# Fitting a nanobody to the helices of a RelE/ParE toxin

The target was a RelE/ParE family toxin from a type II toxin-antitoxin system of Sphingomonas, and the sequence used may be a single domain of it. The site was mostly helical, running from an exposed tryptophan on a strand across a surface of hydrophobic, polar and acidic side chains.

Target sequence: MAIVSWSIAASVELQAIIDFIDLSDSPAADRLGRRLAAAARSLDTFPNRGCEIAPGIRQLSVVYPYLIRYRVAGDRFEILSVRHGARDEDG

Starting nanobody: QVQLQESGGGLVQAGGSLRLSCAASGSFSSRSAMGWYRQAPGKQREFVAISYIVQDYYAGSVKGRFTISRDNAKNTVYLQMNSLEPEDTAVYYCNVRKAGRDYWGQGTQVTVSA

Predicted starting complex, target first:
């Protein structure tokens, strides 16, 4: 069974995204938080769901417009960042 | 407005355990980050533990001894403190982050005697 963990940076980024939306729409913030967390958890069953963007680094884009980057090391998956795709689009 | 009330502090001998509780009231999101900080006399407030939406984190000095947990239905965060040392003596403060702001309780005193 695969192990999914979150880096502090990714946890802070997710929290900041949720806090920002919570300013105007608390139910939407809650729904988005659940969707992003669930997308990350899905890697325990679907580890190759994201696209490889560097050796051992993959990117999951199933919760538009957010991008989840994660490191793969054997059966361990570490969530490295959660970012709005439009802000990082030209990268 | 969030209001926070800590409880569970007290005097305990080294090696003992305490469980702190922090009840949040007022407008509160179950997805808010909740945590614990502490301040010893003459020192600055320092991080102890925080529970984010997806994972919990601890200061190195308490890792393995303290456990943060939360009951979102009761809007309460807990800190289970085991293997207490005299250096853990401090006022422990609950923290909730809501809408980009940090909210603090009044603190509860924890005193660990040798």
């Amino acid at each position: 069974m695969a192990i999914v963990s979150w880096s502090i940076a990714a946890s802070v980024e997710l929290q900041a995204i949720i806090d920002f939306i919570d300013l105007s729409d608390s139910p939407a913030a809650d729904r988005l938080g659940r969707r992003l967390a669930a997308a990350a958890r899905s890697l325990d069953t679907f580890p190759n769901r994201g696209c490889e963007i560097a050796p051992g680094i993959r990117q999951l884009s199933v919760v538009y417009p957010y991008l989840i980057r994660y490191r793969v090391a054997g059966d361990r998956f570490e969530i490295l960042s959660v970012r709005h795709g439009a802000r990082d689009e030209d990268g | 407005q969030v209001q926070l009330q800590e409880s569970g502090g007290g005097l305990v001998q080294a090696g003992g355990s305490l469980r702190l509780s922090c009840a949040a009231s007022g407008s509160f999101s179950s997805r808010s980050a909740m945590g614990w900080y502490r301040q010893a006399p003459g020192k600055q407030r320092e991080f102890v533990a925080i529970s984010y939406i997806v994972q919990d984190y601890y200061a190195g000095s308490v890792k393995g001894r303290f456990t943060i947990s939360r009951d979102n239905a009761k809007n309460t965060v807990y800190l289970q403190m085991n293997s207490l040392e005299p250096e853990d003596t401090a006022v422990y403060y609950c923290n909730v982050r809501k809408a980009g702001r940090d909210y603090w309780g009044q603190g509860t005193q924890v005193t660990v005697s040798a």

All structures and changes in binding here came from prediction, not measurement. Residues are numbered sequentially along each chain, without an antibody numbering scheme.

At the start, the nanobody's first binding loop, CDR1, lay against the target's Gln15, Ile18 and Asp30. CDR2 covered the stretch from the target's Trp6 to Ile18, and Arg97 in CDR3 formed a salt bridge with the target's Asp19.

## CDR1 and CDR2 around the target's Gln15

The first candidate changed arginine 31 to methionine in CDR1 and glutamine 55 to glycine in CDR2, and predicted affinity rose. Met31 gave up a salt bridge with the target's Asp30 but still rested against Asp30 and Ile18, keeping the backbone hydrogen bond to Gln15. Gly55 lost glutamine's hydrogen bond to the backbone of the target's Trp6. These losses do not explain the gain, and neither mutation can take sole credit. Both were carried forward.

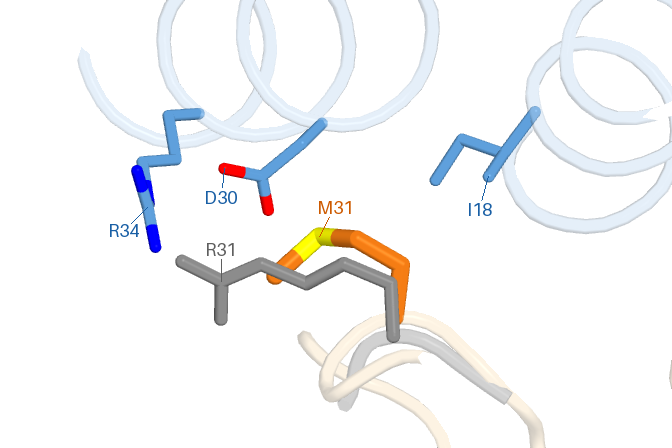
Arginine 31 to methionine, with the old side chain in gray, the new one in orange and the target's Ile18, Asp30 and Arg34 in blue. Throughout, dashed lines are the polar contacts of just the one model drawn; the text follows the consensus of the predictions, so the two can differ.

Serine 32 to glutamine in CDR1, paired with tyrosine 52 to asparagine in CDR2, underperformed the best design so far in silico. Position 32 still only grazed the target. Tyr52 had covered the target's Ser11, Val12 and Gln15, whereas Asn52 offered just a hydrogen bond to Ser11. The binder's Ala33 also left Gln15, and its Tyr57 lost a hydrogen bond to Ser11.

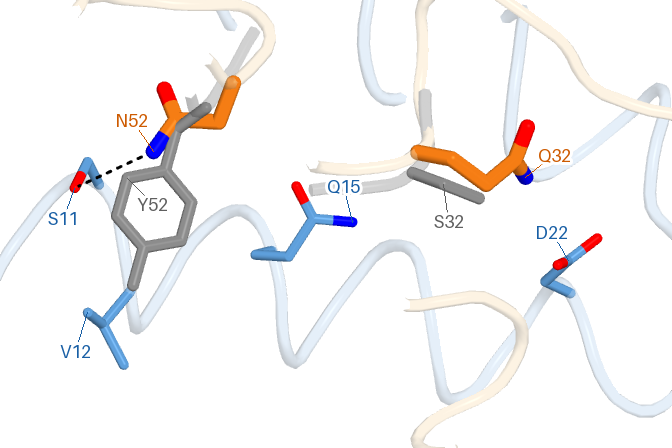
Tyrosine 52 to asparagine and serine 32 to glutamine, beside the target's Ser11, Val12, Gln15 and Asp22.

With tyrosine 52 to histidine alone, the modelled interaction got weaker. His52 touched and hydrogen-bonded to the target's Gln15 but no longer reached Ser11 or Val12. The same Ala33 and Tyr57 contacts disappeared, along with the backbone bond from the binder's Met31 to Gln15. Tyrosine's broad ring probably helped seat its neighbors.

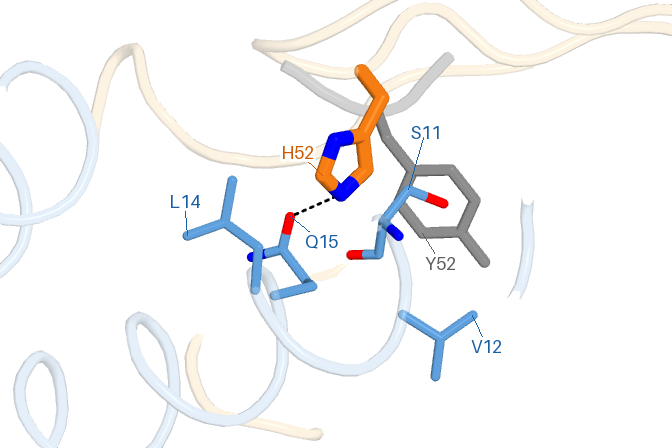
Tyrosine 52 to histidine, with the target's Ser11, Val12, Leu14 and Gln15.

Alanine 33 to histidine, in CDR1, came out behind in the prediction. Both side chains lay against the target's Gln15, so the contacts give no clear reason, though the space may suit a small residue.

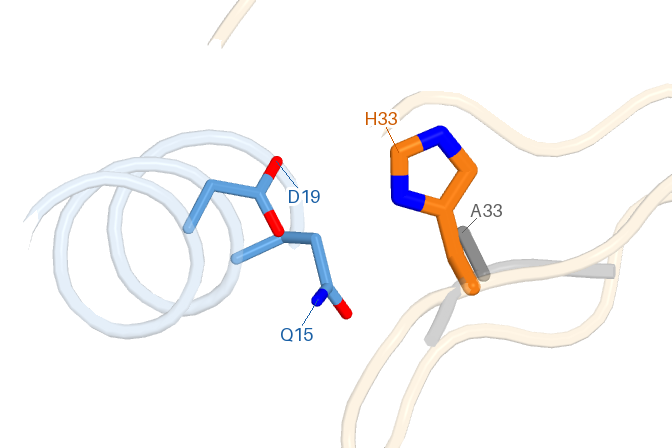
Alanine 33 to histidine, near the target's Gln15 and Asp19.

## The acidic patch and its hydrophobic border

Changing serine 32 to arginine left predicted affinity about level, so serine stayed. Arg32 formed salt bridges with the target's Asp22 and Asp30, and the binder's Ala33 gained a backbone hydrogen bond to Gln15. However, the binder's Lys98 lost its own bridge to Asp22, which may have offset the gains.

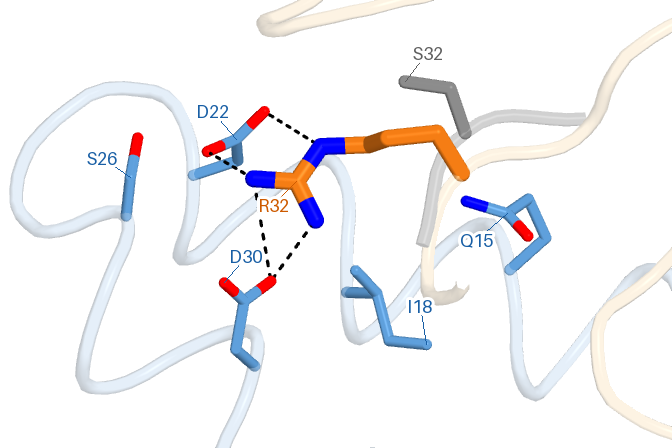
Serine 32 to arginine, with the target's Gln15, Asp22 and Asp30.

In CDR3, lysine 98 to arginine roughly tied with the best design so far in silico and was not kept. Either positive side chain paired with the target's Asp22, and a new backbone hydrogen bond from the binder's Ala99 to that aspartate brought no evident benefit.

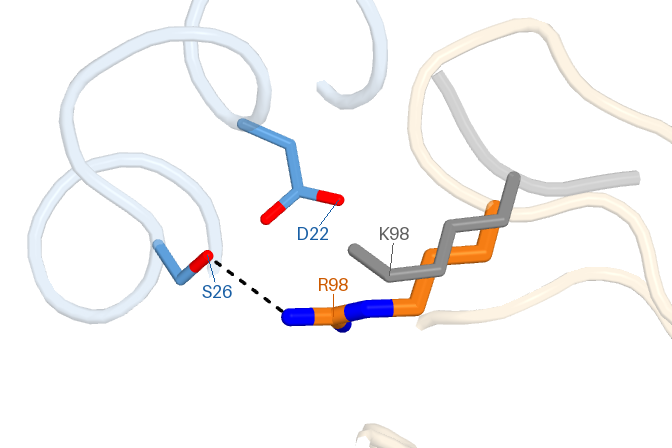
Lysine 98 to arginine, beside the target's Asp22 and Ser26.

The next candidate combined methionine 31 to asparagine with isoleucine 53 to valine in CDR2, and predicted affinity fell. Asn31 retained the target's Gln15 and Ile18 but lost Asp30. Val53 kept the target's Leu14 and added Ile18, while the binder's Val54 reached the target's Ala37. The shorter reach at position 31 may have outweighed these additions, but the mutations were not separated.

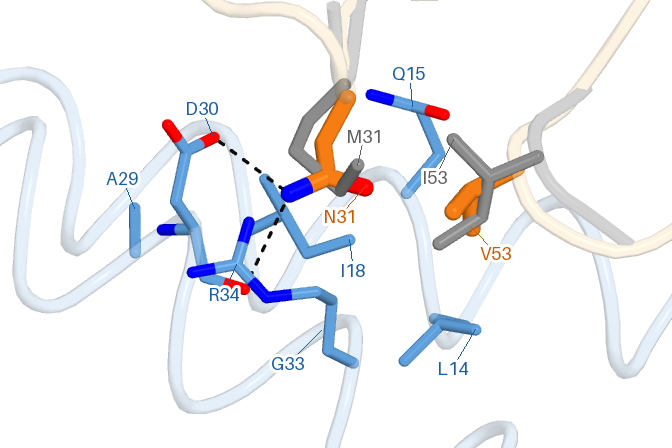
Methionine 31 to asparagine and isoleucine 53 to valine, with the target's Leu14, Gln15, Ile18 and Asp30.

Serine 32 to glycine made little difference to the modelled interaction and was set aside. Like serine, glycine only brushed the target's Gln15, suggesting that little depended on this side chain.

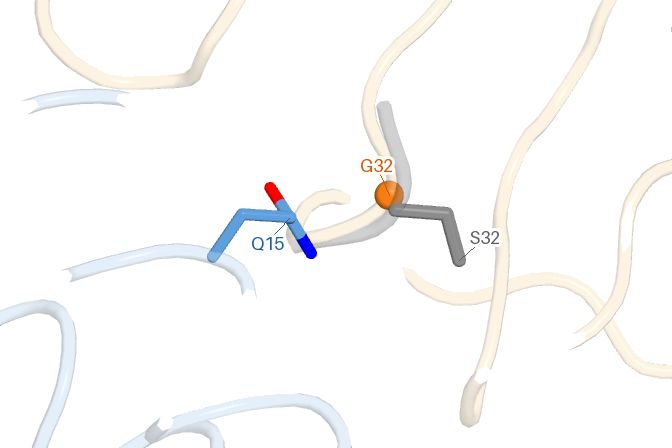
Serine 32 to glycine, next to the target's Gln15.

## CDR3 and the edge of CDR1

Glycine 100 to phenylalanine, in CDR3, outperformed the best design so far in silico. Glycine had scarcely met the target's Asp19. Phe100 lay across the target's Ala16, Asp19, Phe20 and Leu23 and made a backbone hydrogen bond to Asp19. Residues three or four apart share a face of a helix, and the ring probably helped by burying this largely hydrophobic one. The mutation was carried forward.

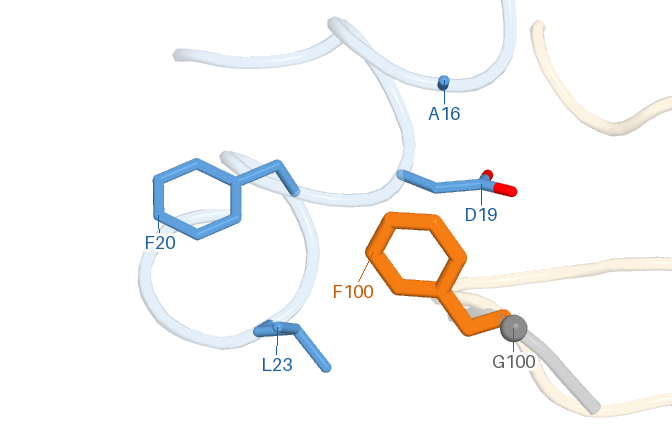
Glycine 100 to phenylalanine, with the target's Ala16, Asp19, Phe20 and Leu23.

After serine 29 to lysine in CDR1, predicted affinity held about steady, and serine was retained. Its hydrogen bond to the target's Asp30 had given way to glancing contact with Ser26 and Asp30. A positive charge near an aspartate did not guarantee a salt bridge.

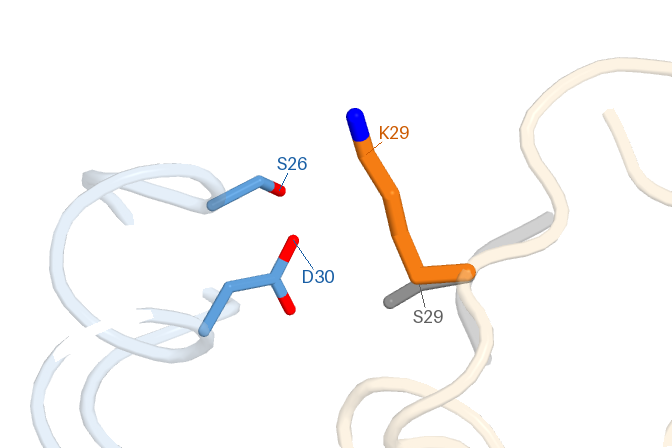
Serine 29 to lysine, near the target's Ser26 and Asp30.

## Along the helix from the target's Trp6 to Leu23

Valine 54 to histidine, in CDR2, made the modelled interaction much weaker. Valine had nestled among the target's Trp6, Ser11 and Leu14. Histidine gained a hydrogen bond to Ser11 but lost Leu14, while the binder's Tyr52 and Tyr57 lost the target's Val12 and Ser7, respectively. A larger, polar ring seems to have fitted this hydrophobic spot poorly.

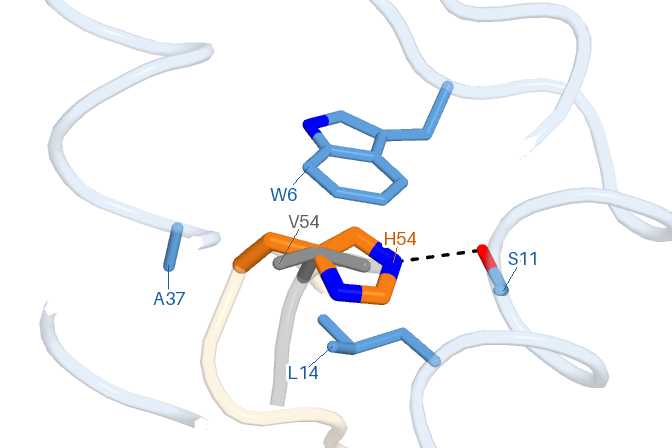
Valine 54 to histidine, among the target's Trp6, Ser11, Leu14 and Ala37.

Alanine 33 to tryptophan together with tyrosine 52 to aspartate came out far behind in the prediction. Both original residues had leaned on the target's Gln15. The new complex could not be placed reliably, so its contacts are unknown, although crowding at 33 and loss of the ring at 52 are plausible causes.

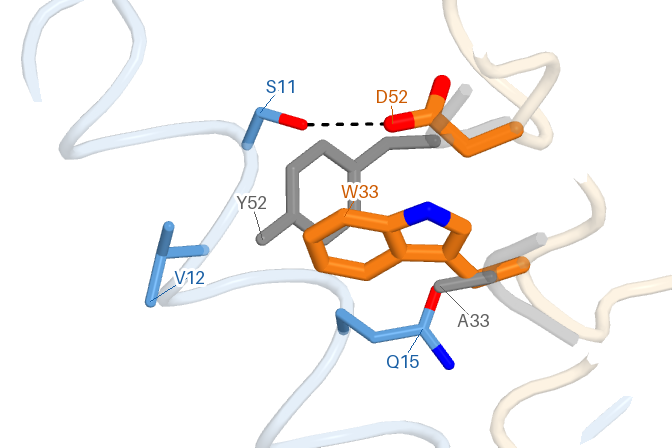
Tyrosine 52 to aspartate and alanine 33 to tryptophan, with the target's Ser11, Val12 and Gln15.

When alanine 33 to histidine was combined with tyrosine 57 to leucine in CDR2, predicted affinity fell sharply. Tyr57 had spanned the target's Ser7, Ile8 and Ser11, hydrogen-bonding to Ser11 and the Trp6 backbone. Leucine, lacking both ring and hydroxyl, kept only Ile8. His33 added a hydrogen bond to the target's Gln15, but the binder's Met31 lost its hold on Gln15 and Arg34, and a hydrogen bond to the target's Asp30 passed from the binder's Ser29 to Ser30. His33 alone had cost less in an earlier design, which suggests that removing Tyr57 added to the damage.

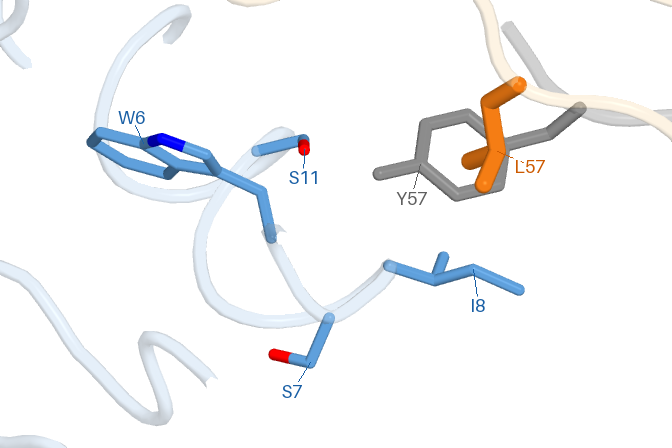
Tyrosine 57 to leucine, beside the target's Trp6, Ser7, Ile8 and Ser11.

A CDR3 candidate with alanine 99 to threonine and phenylalanine 100 to isoleucine underperformed by a wide margin in silico. Thr99 added a hydrogen bond to the target's Asp19 but lost contact with Asp22. Ile100 reached only the target's Leu23 and no longer made the backbone bond to Asp19. A branched side chain probably could not cover the helix as the flat ring had, though threonine may share the blame.

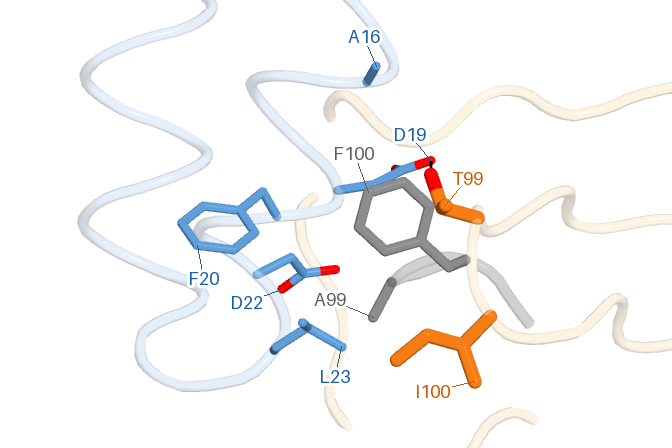
Phenylalanine 100 to isoleucine and alanine 99 to threonine, with the target's Ala16, Asp19, Phe20, Asp22 and Leu23.

Back in CDR2, valine 54 to arginine with tyrosine 57 to valine greatly weakened the modelled interaction. No trustworthy arrangement of the complex emerged. Putting a long, charged residue where valine had met the target's Trp6 and Leu14, while removing tyrosine's hydrogen bonds, may have unseated the loop.

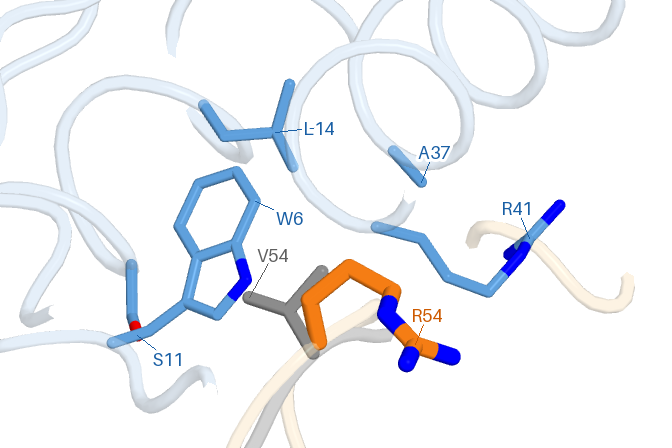
Valine 54 to arginine, with the target's Trp6, Ser11, Leu14, Ala37 and Arg41.

## The binder's position 31 and the CDR2 contacts

Methionine 31 to histidine came out ahead in the prediction and was carried forward. His31 preserved the contacts with the target's Gln15, Ile18 and Asp30, and traded those with Gly33 and Arg34 for contact and a hydrogen bond with Asp22. The binder's Ser29 lost its bond to the target's Asp30. Histidine may suit this border because its ring can rest on a hydrophobic side chain while donating a hydrogen bond to an acidic one.

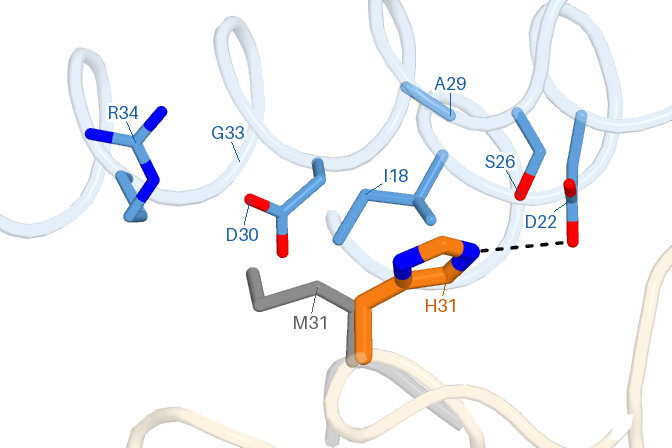
Methionine 31 to histidine, among the target's Ile18, Asp22, Asp30, Gly33 and Arg34.

Histidine 31 to aspartate, alongside isoleucine 53 to valine, lowered predicted affinity. Asp31 lost the target's Asp22 and brought a negative charge close to Asp30. Val53 held the target's Leu14 but gave up Ile18 and Gly33. Repulsion and reduced packing could both have contributed.

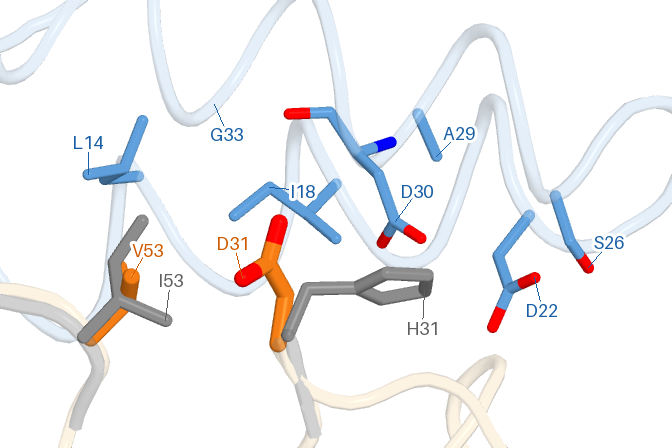
Histidine 31 to aspartate and isoleucine 53 to valine, with the target's Leu14, Ile18, Asp22, Asp30 and Gly33.

Tyrosine 52 to methionine underperformed the best design so far in silico. Methionine stayed against the target's Ser11 but lost Gln15, and a new hydrogen bond from the binder's Ser30 to the target's Asp30 did not compensate. A flexible hydrophobic chain apparently could not stand in for tyrosine's ring.

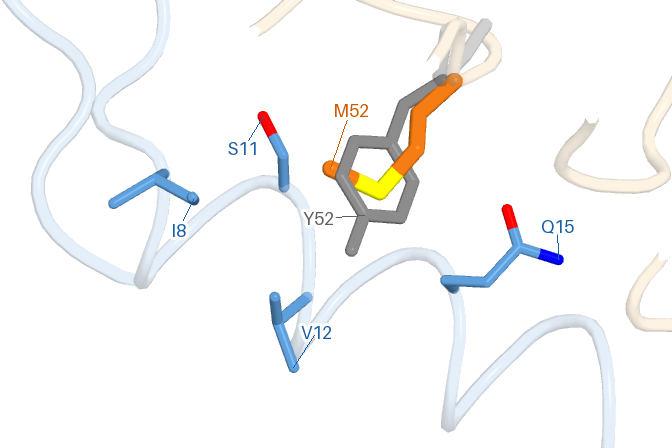
Tyrosine 52 to methionine, near the target's Ile8, Ser11, Val12 and Gln15.

With histidine 31 to aspartate and tyrosine 57 to leucine, predicted affinity dropped steeply. Asp31 lost the hydrogen bonds to the target's Gln15 and Asp22 and sat near the like-charged Asp30. Leu57 again touched only the target's Ile8. Disturbing separate parts of the interface at once probably accounts for the size of the fall.

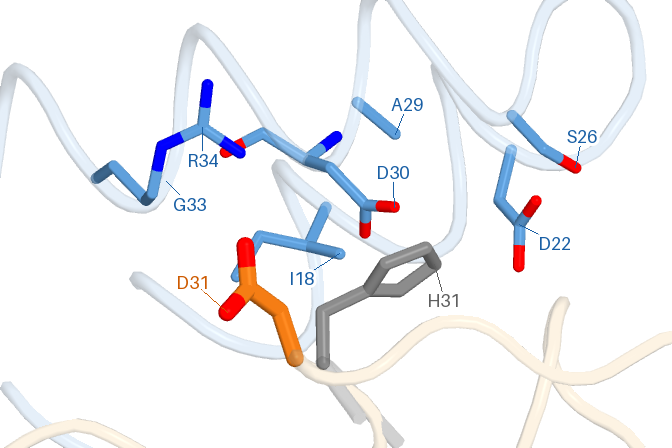
Histidine 31 to aspartate, beside the target's Ile18, Asp22 and Asp30.

## The whole interface

The best design overall came from the methionine 31 to histidine candidate. Relative to the start, it carried arginine 31 to histidine, glutamine 55 to glycine and glycine 100 to phenylalanine. It came out far ahead of the starting nanobody in the prediction, with a confidently modelled interface.

Final nanobody: QVQLQESGGGLVQAGGSLRLSCAASGSFSSHSAMGWYRQAPGKQREFVAISYIVGDYYAGSVKGRFTISRDNAKNTVYLQMNSLEPEDTAVYYCNVRKAFRDYWGQGTQVTVSA

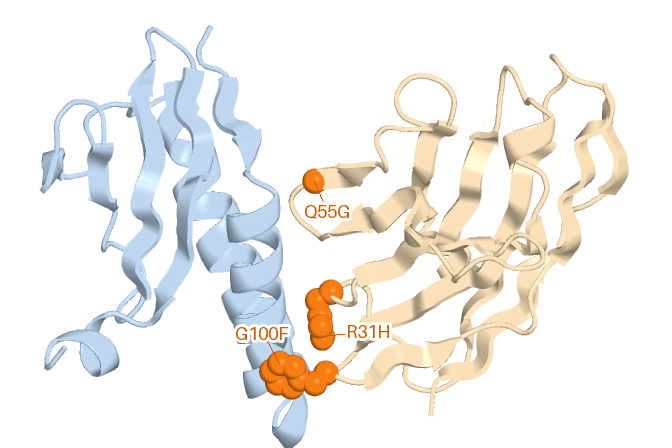
The final complex, with the target in pale blue, the binder in pale orange and the side chains that differ from the start as orange spheres.

The predictions favor a binder that lays aromatic rings along this target's helix. They prefer Tyr57 where it can hydrogen-bond to the target's Trp6 backbone and Ser11, Tyr52 over the target's Ser11 and Gln15, and Phe100 across the target's Ala16, Phe20 and Leu23. Around the target's Leu14 they favor a compact hydrophobic residue such as valine at binder position 54. Ile53 sat beside it, though it was never varied alone, and at position 33 a small alanine did best.

Facing the acidic patch, the favored binder has histidine at 31, with Arg97 and a positive residue at 98 pairing with the target's Asp19 and Asp22. Extra positive charge at binder positions 29 or 32 brought no predicted gain. The predictions argue against bulk at 33, large polar residues at 54 and replacing the ring at 52. On the evidence of paired mutations, they also discourage aspartate at 31 and aliphatic substitutes at 57 or 100.